User: How does a small helical protein grip a surface where exposed aromatic and greasy side chains lie among charged ones? My target is a DUF3168 domain-containing protein from Eubacteriales, and my binder is an 89-residue minibinder.

Target: MIDIESTVFNQVANAFDAAYPNGSRYGEQTTSPPRFPCLTLEQVDNYTYQKSLDAEHQEHDAWVVFEVNVYSNLTSGAKQQCKAIMQLVDQQLQGLNFTRMFCNPAKNADKRYFRMTARYQAVVSEDYIIYRQ

Starting binder: MTEKERYEKAKALAEELIEKKGLSDSFADKFDELMKIYEEEGYSNFDKFKRELNELAGVELTLADIQILIRAYGAGMNYLSELAEEAEQ

This is the structural model for those sequences.
């Protein structure tokens, strides 16, 4: 079974690195980004659904959720930079058959940067098939 | 695709699902209430959310059914956020 968290992170991170080579990215949310723009992507929920009306054959589908945070410290255009990064992330996650649950500005303790947060969801089989509607 | 278009497509699929499953006239409003609770809890307890949602629906919803409903809710919130930004300009 392929580790979906690493697969999803690497695909999004590769696209981010190509577009923002001086930025930073992490596999978990951070309160202190060392370089901007910053991207974090983390799996935050993994619900395993069992289809078990036949005890001899069980199929396991998982409800997986990834949380995305993007950060910009630009003095002008920070919101637009975060929106651009989120569009790049959306292109990658849609290509992996993830569905966006929401994408909104988020509050920070540090007011010197702008943050957007999003959650993306998919149903994934044990054979690493990401189902799309 | 615009946020409005994303919402309109997602809403149509959710309305079709509600009709197909014969869910009550009040289901959509009560679903929004459950989503607010799920959101307030950080989207961290899907098992609880699914159980409460199935009780509300009166049937066992599939994961695909729940995806349709959640997507419509989220798209609606994103579209409302866009309208609020436009009104501030």
């Amino acid at each position: 079974m392929i580790d979906i968290e690493s697969t999803v992170f690497n695909q999004v991170a590769n696209a981010f690195d190509a577009a923002y080579p001086n930025g930073s990215r992490y596999g978990e949310q951070t309160t202190s980004p060392p370089r901007f723009p910053c991207l974090t992507l983390e799996q935050v929920d993994n619900y395993t659904y069992q289809k078990s009306l036949d005890a001899e054959h069980q199929e396991h589908d998982a409800w997986v959720v990834f949380e995305v945070n993007v950060y910009s410290n630009l003095t002008s255009g920070a919101k637009q930079q975060c929106k651009a990064i989120m569009q790049l992330v959306d292109q990658q996650l849609q290509g992996l058959n993830f569905t966006r649950m929401f994408c909104n500005p988020a509050k920070n303790a540090d007011k010197r940067y702008f943050r957007m947060t999003a959650r993306y969801q998919a149903v994934v089989s044990e054979d690493y098939i990401i189902y799309r509607q | 695709m615009t946020e409005k278009e994303r919402y309109e497509k997602a809403k149509a699929l959710a309305e079709e699902l509600i009709e197909k499953k014969g869910l009550s006239d009040s289901f959509a409003d009560k679903f929004d209430e459950l989503m607010k609770i799920y959101e307030e809890e950080g989207y961290s307890n899907f098992d609880k959310f699914k159980r409460e949602l199935n009780e509300l629906a009166g049937v066992e919803l599939t994961l695909a059914d729940i995806q349709i409903l959640i997507r419509a809710y989220g798209a609606g919130m994103n579209y409302l956020s866009e309208l609020a930004e436009e009104a501030e300009q």

Model: It has to cover the nonpolar groups without stranding charges away from water or a partner. Here the binder lies across the target's strand residues Trp63, Met101 and Val123, with Asp90, Arg100, Lys79 and Lys83 nearby. All structures and outcomes here are computed, with no laboratory measurement. Each step is compared with the parent, the best design so far. Changed residues are always the binder's, and their contact partners are the target's.

User: The first step changes lysine 50 to alanine, alanine 64 to glutamine and arginine 71 to lysine. Lys50 rests on Tyr49, Arg71 on Thr99, and Ala64 has no steady partner. What happens?

Model: The variant is predicted to bind more weakly, so the parent stays. No reliable pose emerges, and the three effects cannot be separated.

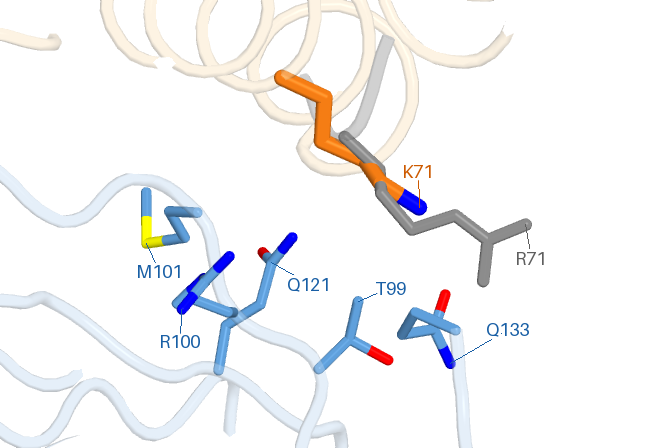
Arginine 71 to lysine near Thr99, Arg100 and Met101, with the old side chain gray, the new one orange and target residues blue. Only one of the repeated predictions is pictured each time, with dashes for its possible hydrogen bonds; the text counts only contacts that most of the models share.

User: What about glutamate 3 to asparagine? Glu3 forms a salt bridge with Arg100.

Model: Predicted binding is essentially unchanged, and the parent is kept. Asn3 finds no lasting partner, but the binder's Arg6 also stops crowding Arg100. Losing that repulsion may offset losing the bridge.

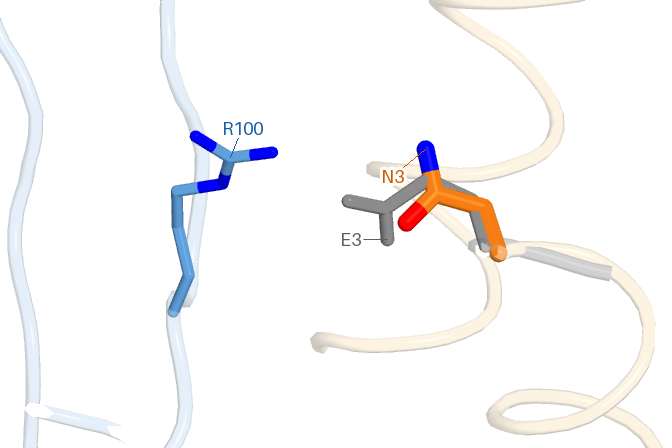
Glutamate 3 to asparagine beside the target's Arg100.

User: Try glutamate 3 to leucine, tyrosine 43 to alanine and asparagine 78 to alanine. Besides Glu3's bridge, Tyr43 contacts Met101, Phe102 and Arg119, while Asn78 touches Phe102 and hydrogen-bonds to the Cys103 backbone.

Model: This set is predicted to bind more weakly and is dropped. The pose is uncertain, though removing a ring and two polar partners together plausibly costs too much.

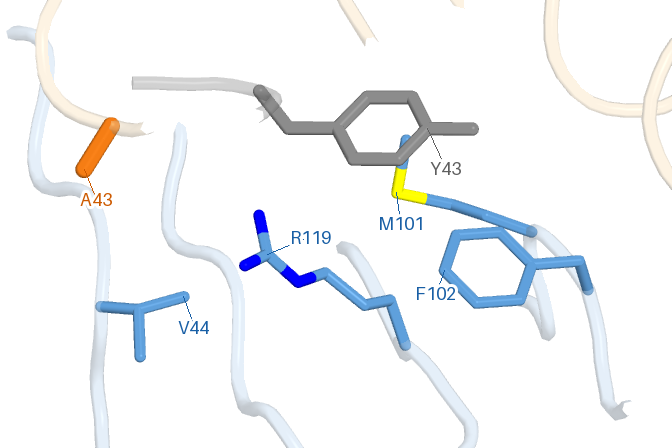
Tyrosine 43 to alanine near the target's Met101, Phe102 and Arg119.

User: Next come leucine 63 to alanine, alanine 64 to glutamine and isoleucine 68 to threonine. Leu63 sits against Tyr49, Trp63 and Val123, Ala64 is free, and Ile68 grazes Gln133.

Model: The design is predicted to bind far more tightly and becomes the parent. Ala63 only brushes Asp61 and Val123, and the other two make no steady contact. The binder shifts: its Tyr43 leaves Phe102 and Arg119 for Trp63 and Val65, and its Phe46 reaches Asp61. Less bulk may allow better seating, but no single change can take the credit.

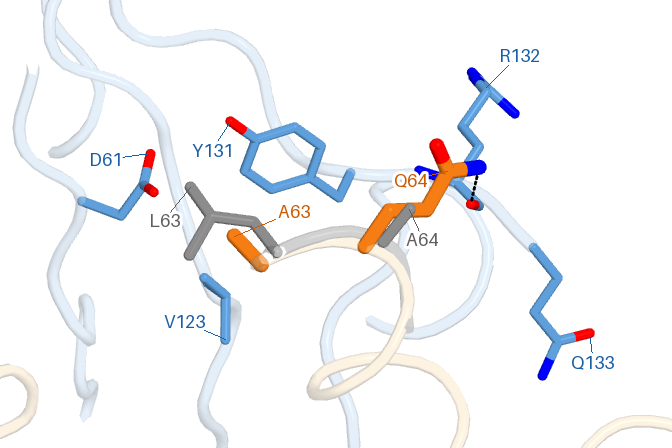
Leucine 63 to alanine and alanine 64 to glutamine near the target's Asp61, Val123 and Gln133.

User: And arginine 6 to aspartate? Arg6 pairs with Asp90 and leans on Gln94.

Model: That is predicted to bind much more weakly and is discarded. No dependable pose is found, but the reversal probably turns attraction to Asp90 into repulsion.

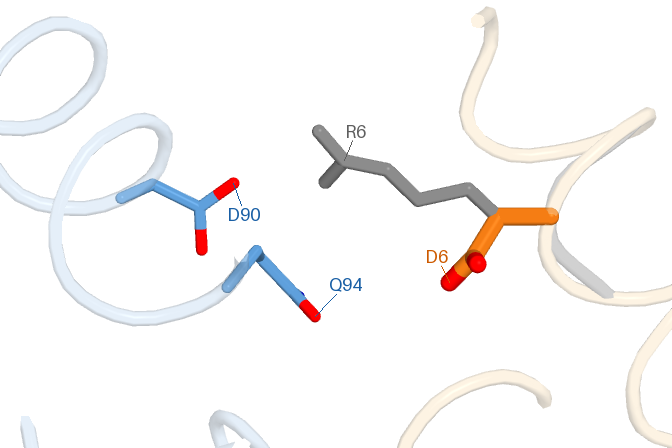
Arginine 6 to aspartate near the target's Asp90 and Gln94.

User: Take lysine 50 to arginine, methionine 77 to isoleucine and glutamate 85 to arginine. Lys50 now skims Asp61, Met77 skims Met101, and Glu85 bridges to Lys83.

Model: The parent stands, as this variant is predicted to bind far more weakly. Arg50 and Ile77 make only faint contacts. Arg85 hydrogen-bonds to Asn104 and the Cys103 backbone, which may be a poor trade for the salt bridge.

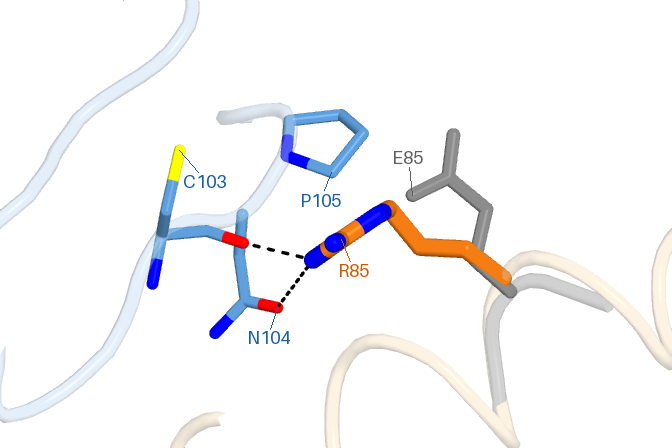
Glutamate 85 to arginine near the target's Cys103, Asn104 and Pro105.

User: What does glutamate 85 to arginine do alone, starting from that Lys83 bridge?

Model: It too is predicted to bind much more weakly, now without a trustworthy pose, and is rejected. This change suffices for a large loss, probably because the lysine-bearing target helix favors an acid opposite it.

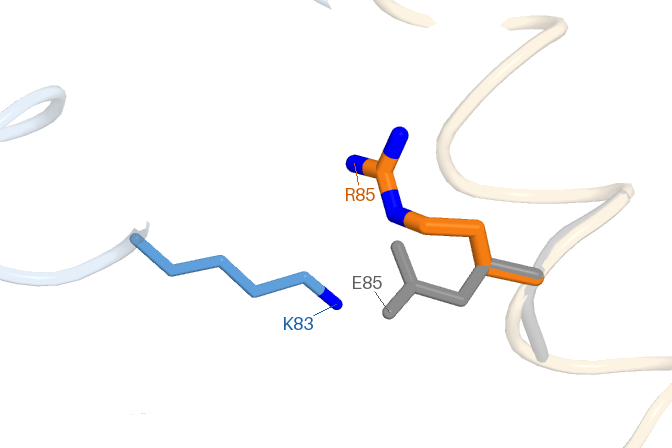
Glutamate 85 to arginine beside the target's Lys83.

User: How about methionine 35 to glutamine with isoleucine 70 to methionine? Met35 grazes Met101, and Ile70 nestles among Trp63, Met101 and Gln121.

Model: The pair is predicted to bind far more weakly and is not kept. Gln35 meets Trp63 and hydrogen-bonds to Gln121, while Met70 trades Met101 for Val123. The binder's Tyr73 also loses Met101, though its Glu39 moves against it. Poorer nonpolar cover of that methionine may be the cost.

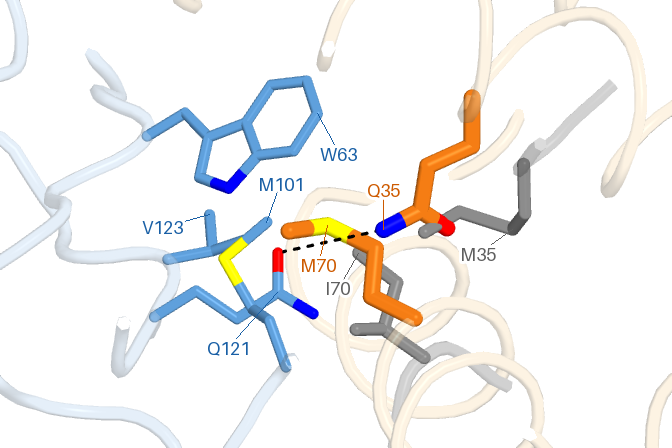
Isoleucine 70 to methionine and methionine 35 to glutamine near the target's Trp63, Met101, Gln121 and Val123.

User: Consider alanine 10 to arginine, tyrosine 38 to glutamate and asparagine 78 to glutamate. Ala10 has no regular partner, Tyr38 lies on Trp63, and Asn78 hydrogen-bonds to Arg100, including its backbone.

Model: These are predicted to bind much more weakly, so the parent remains. With no settled pose, I can only suspect that a charge suits Trp63 less than a ring does.

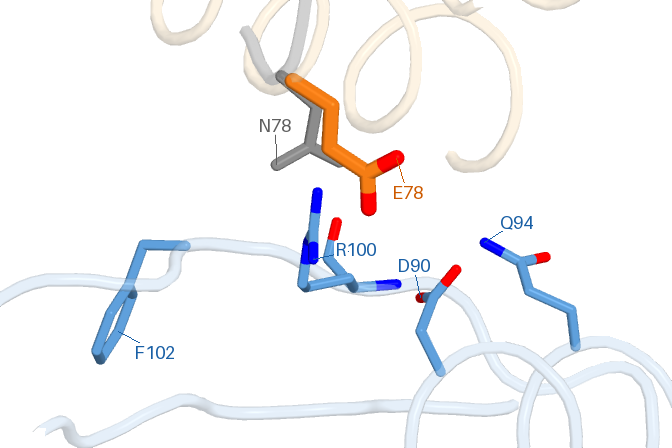
Asparagine 78 to glutamate near the target's Asp90, Arg100 and Phe102.

User: Now arginine 6 to glutamine, valine 59 to glutamine and threonine 62 to serine. Only Arg6 has steady partners, Asp90 and Gln94.

Model: This variant is predicted to bind far more weakly, lacks a convincing pose and is set aside. That fits a need for positive charge at position 6, although the two loop changes could contribute.

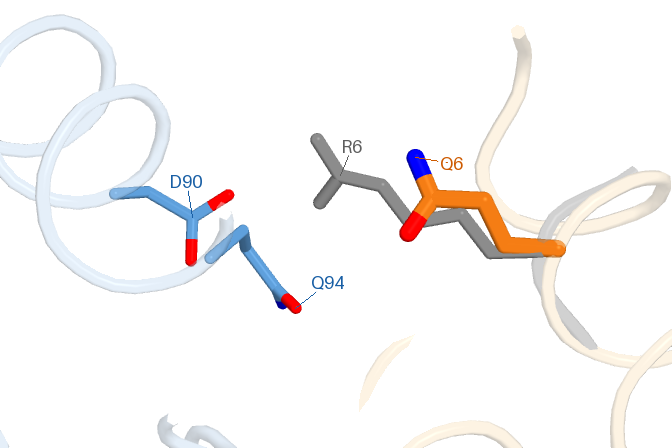
Arginine 6 to glutamine near the target's Asp90 and Gln94.

User: What of aspartate 47 to histidine and glycine 74 to alanine? Asp47 lightly touches Asp61, and Gly74 just reaches Thr99 and Arg100.

Model: Together they are predicted to bind more tightly, giving a new parent. His47 lies against His57, and Ala74 against Met101. Removing an acid beside an acid may help, as may a methyl group that adds packing and steadies the helix. Neither change is tested alone.

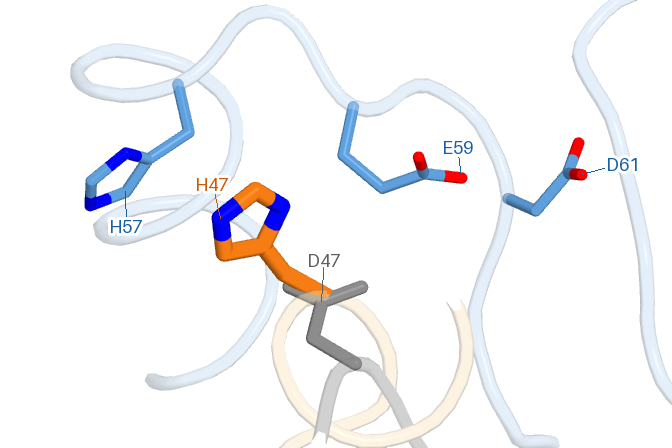
Aspartate 47 to histidine near the target's His57, Glu59 and Asp61.

User: Suppose we change tyrosine 43 to alanine and isoleucine 66 to serine. Tyr43 spans Trp63, Val65 and Met101, while Ile66 has no steady target contact.

Model: The result is predicted to bind much more weakly and is dropped. Its pose is unresolved. Alanine likely leaves the greasy patch uncovered, though Ser66 might also loosen the binder's own fold.

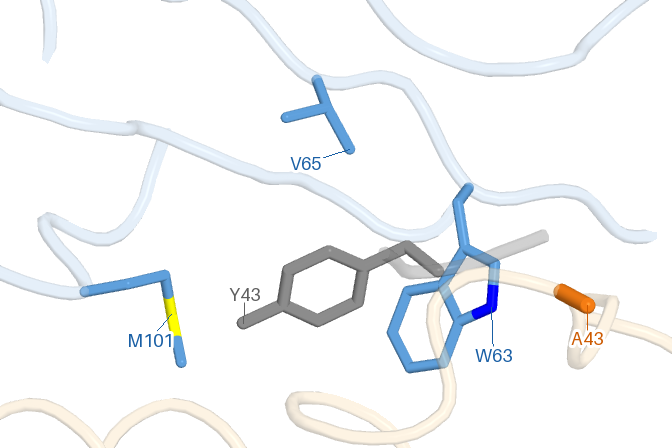
Tyrosine 43 to alanine near the target's Trp63, Val65 and Met101.

User: And glutamate 3 to aspartate with glutamine 67 to methionine? Glu3 pairs with Arg100, and Gln67 rests on Val123.

Model: We keep the parent, since this is predicted to bind far more weakly, with no reliable pose. Position 3 tolerated asparagine earlier, which casts suspicion on Met67, but that was in a different parent.

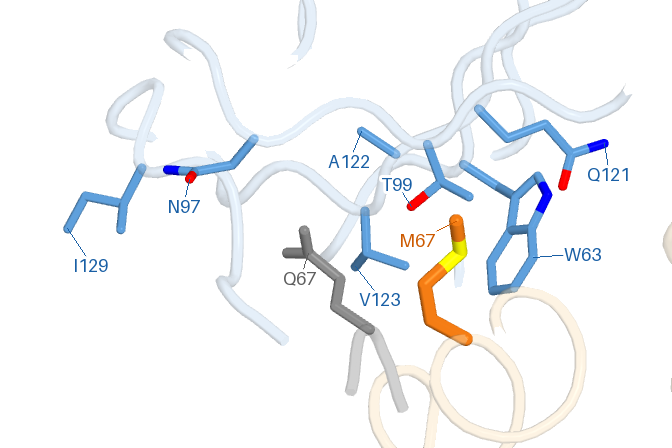
Glutamine 67 to methionine near the target's Gln121, Ala122 and Val123.

User: Then phenylalanine 49 to tryptophan, lysine 50 to serine and asparagine 78 to histidine? Phe49 contacts Trp63, Lys50 now bridges Glu59 and Asp61, and Asn78 bonds to the Arg100 backbone.

Model: The trio is predicted to bind much more weakly and goes no further. His78 keeps the hydrogen bond and adds packing with Arg100 and Phe102, but Trp49 loses Trp63, and Ser50 exchanges the bridges for contact with Tyr49. The binder shifts, pulling its Phe46 off Asp61, Ala62 and Val123. Those losses probably outweigh the gains.

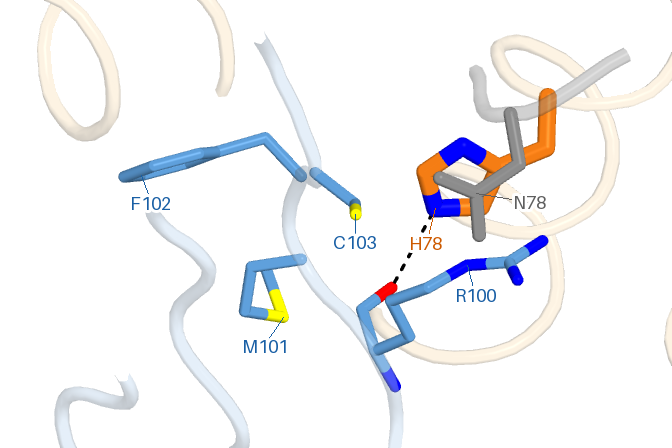
Asparagine 78 to histidine near the target's Arg100, Met101 and Phe102.

User: Try serine 44 to alanine and alanine 74 to valine. Ser44 brushes Asn46, Tyr49, Gln50 and Trp63, and Ala74 touches Met101.

Model: This is predicted to bind far more weakly and is rejected. No firm pose appears. Branched valine may crowd Met101, or the loop may miss a polar group.

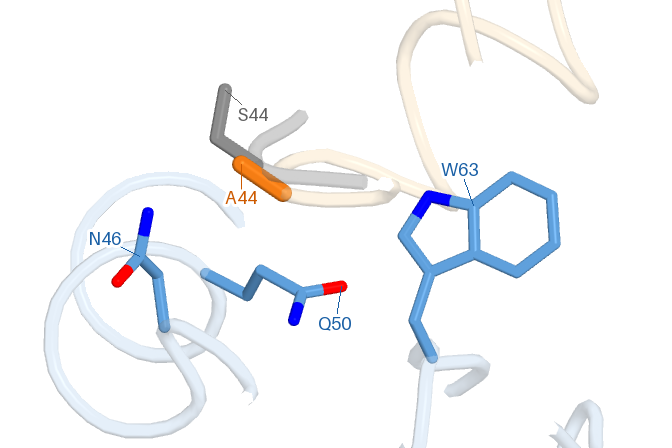
Serine 44 to alanine near the target's Asn46, Gln50 and Trp63.

User: What about glutamate 3 to tryptophan, asparagine 45 to valine and isoleucine 70 to aspartate? Glu3 bridges Arg100, Asn45 skims Leu53 and Trp63, and Ile70 contacts Trp63, Met101 and Gln121.

Model: Again the variant is predicted to bind much more weakly, and the parent holds. The pose is doubtful, but a carboxylate between Trp63 and Met101 is a likely liability.

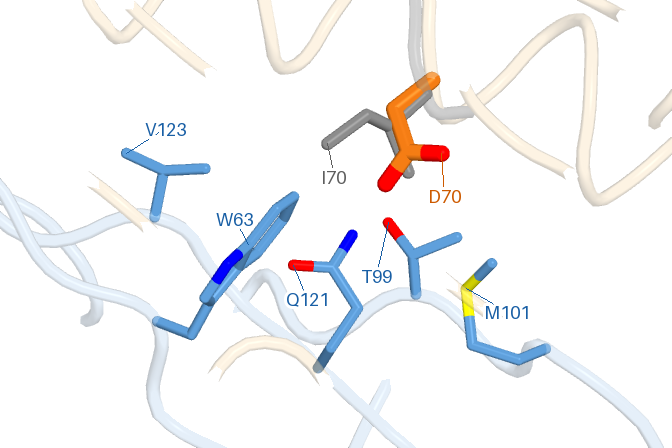
Isoleucine 70 to aspartate near the target's Trp63, Met101 and Gln121.

User: And serine 44 to glutamine alone, given serine's light contacts with Asn46, Tyr49, Gln50 and Trp63?

Model: It is predicted to bind more tightly and becomes the parent. Gln44 brushes the same residues, so the contacts do not explain the gain.

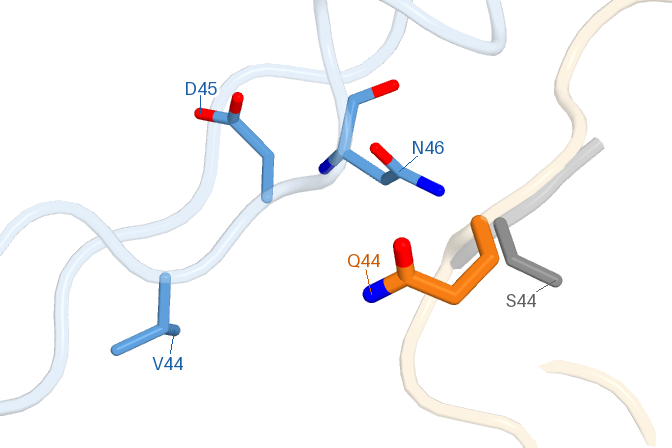
Serine 44 to glutamine near the target's Val44, Asp45 and Asn46.

User: Take glutamate 3 to tryptophan, glutamine 67 to methionine and alanine 74 to valine. These now contact Arg100, Ala122 and Val123, and Met101, respectively.

Model: The combination is predicted to bind far more weakly and is discarded. Trp3 lies on Arg100, Met67 keeps Val123, and Val74 keeps Met101. However, the binder's Ile70 and Tyr73 both lose Met101, and Ile70 loses Gln121, suggesting that added bulk props the helix away.

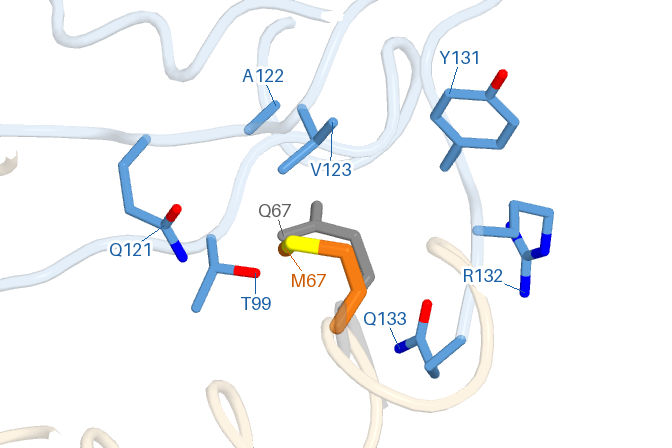
Glutamine 67 to methionine near the target's Gln121, Ala122 and Val123.

User: What about aspartate 65 to glutamate? Asp65 has no steady partner.

Model: Predicted binding hardly moves, and the parent is retained. Glu65 also stays out of contact and carries the same charge, which probably explains the tie despite small rearrangements elsewhere.

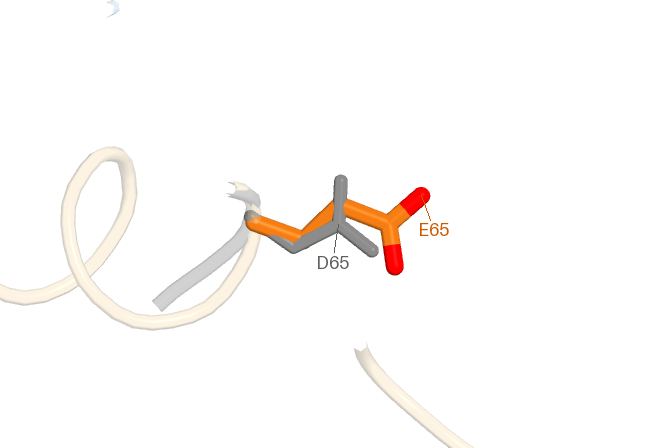
Aspartate 65 to glutamate, with no target residue close enough to draw.

User: Which design comes out best, and what does this target want?

Model: The best carries leucine 63 to alanine, alanine 64 to glutamine, isoleucine 68 to threonine, aspartate 47 to histidine, glycine 74 to alanine and serine 44 to glutamine. It is predicted to bind far more tightly than the start, with a confidently modelled interface.

Final binder: MTEKERYEKAKALAEELIEKKGLSDSFADKFDELMKIYEEEGYQNFHKFKRELNELAGVELTAQDIQTLIRAYAAGMNYLSELAEEAEQ

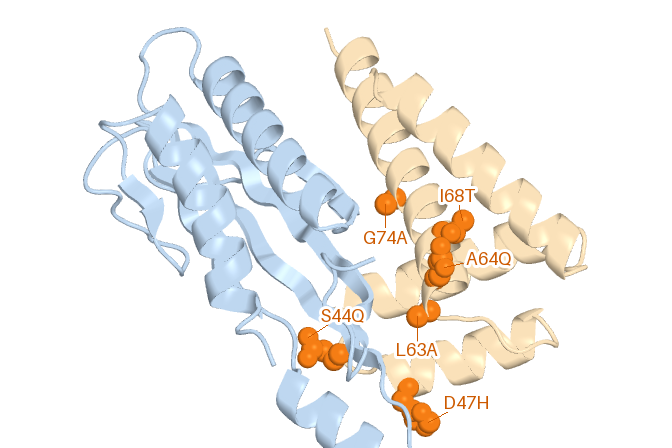
The whole final complex, with the target pale blue, the binder pale orange and the side chains that differ from the start as orange spheres.

The predictions favor nonpolar cover over the target's Trp63 and Met101, supplied by the binder's Tyr43, Phe46, Phe49, Ile70, Tyr73 and a small Ala74. Around that core they favor matched charges: the binder's Arg6 opposite Asp90, Glu85 opposite Lys79 and Lys83, and Lys50 opposite Glu59 and Asp61. The binder's Asn78 adds a hydrogen bond to the target's backbone and its Gln67 rests on Val123, while its Glu3 bridge looks less important.

They also favor glutamine at binder position 44 and, as parts of grouped changes, alanine at 63 and histidine at 47. The clearest thing to avoid is reversing the charge at 6 or 85. Less certainly, since these come only in combinations, avoid stripping the rings at 38 or 43, placing a charge or methionine at 70, putting methionine at 67, or going larger than alanine at 74.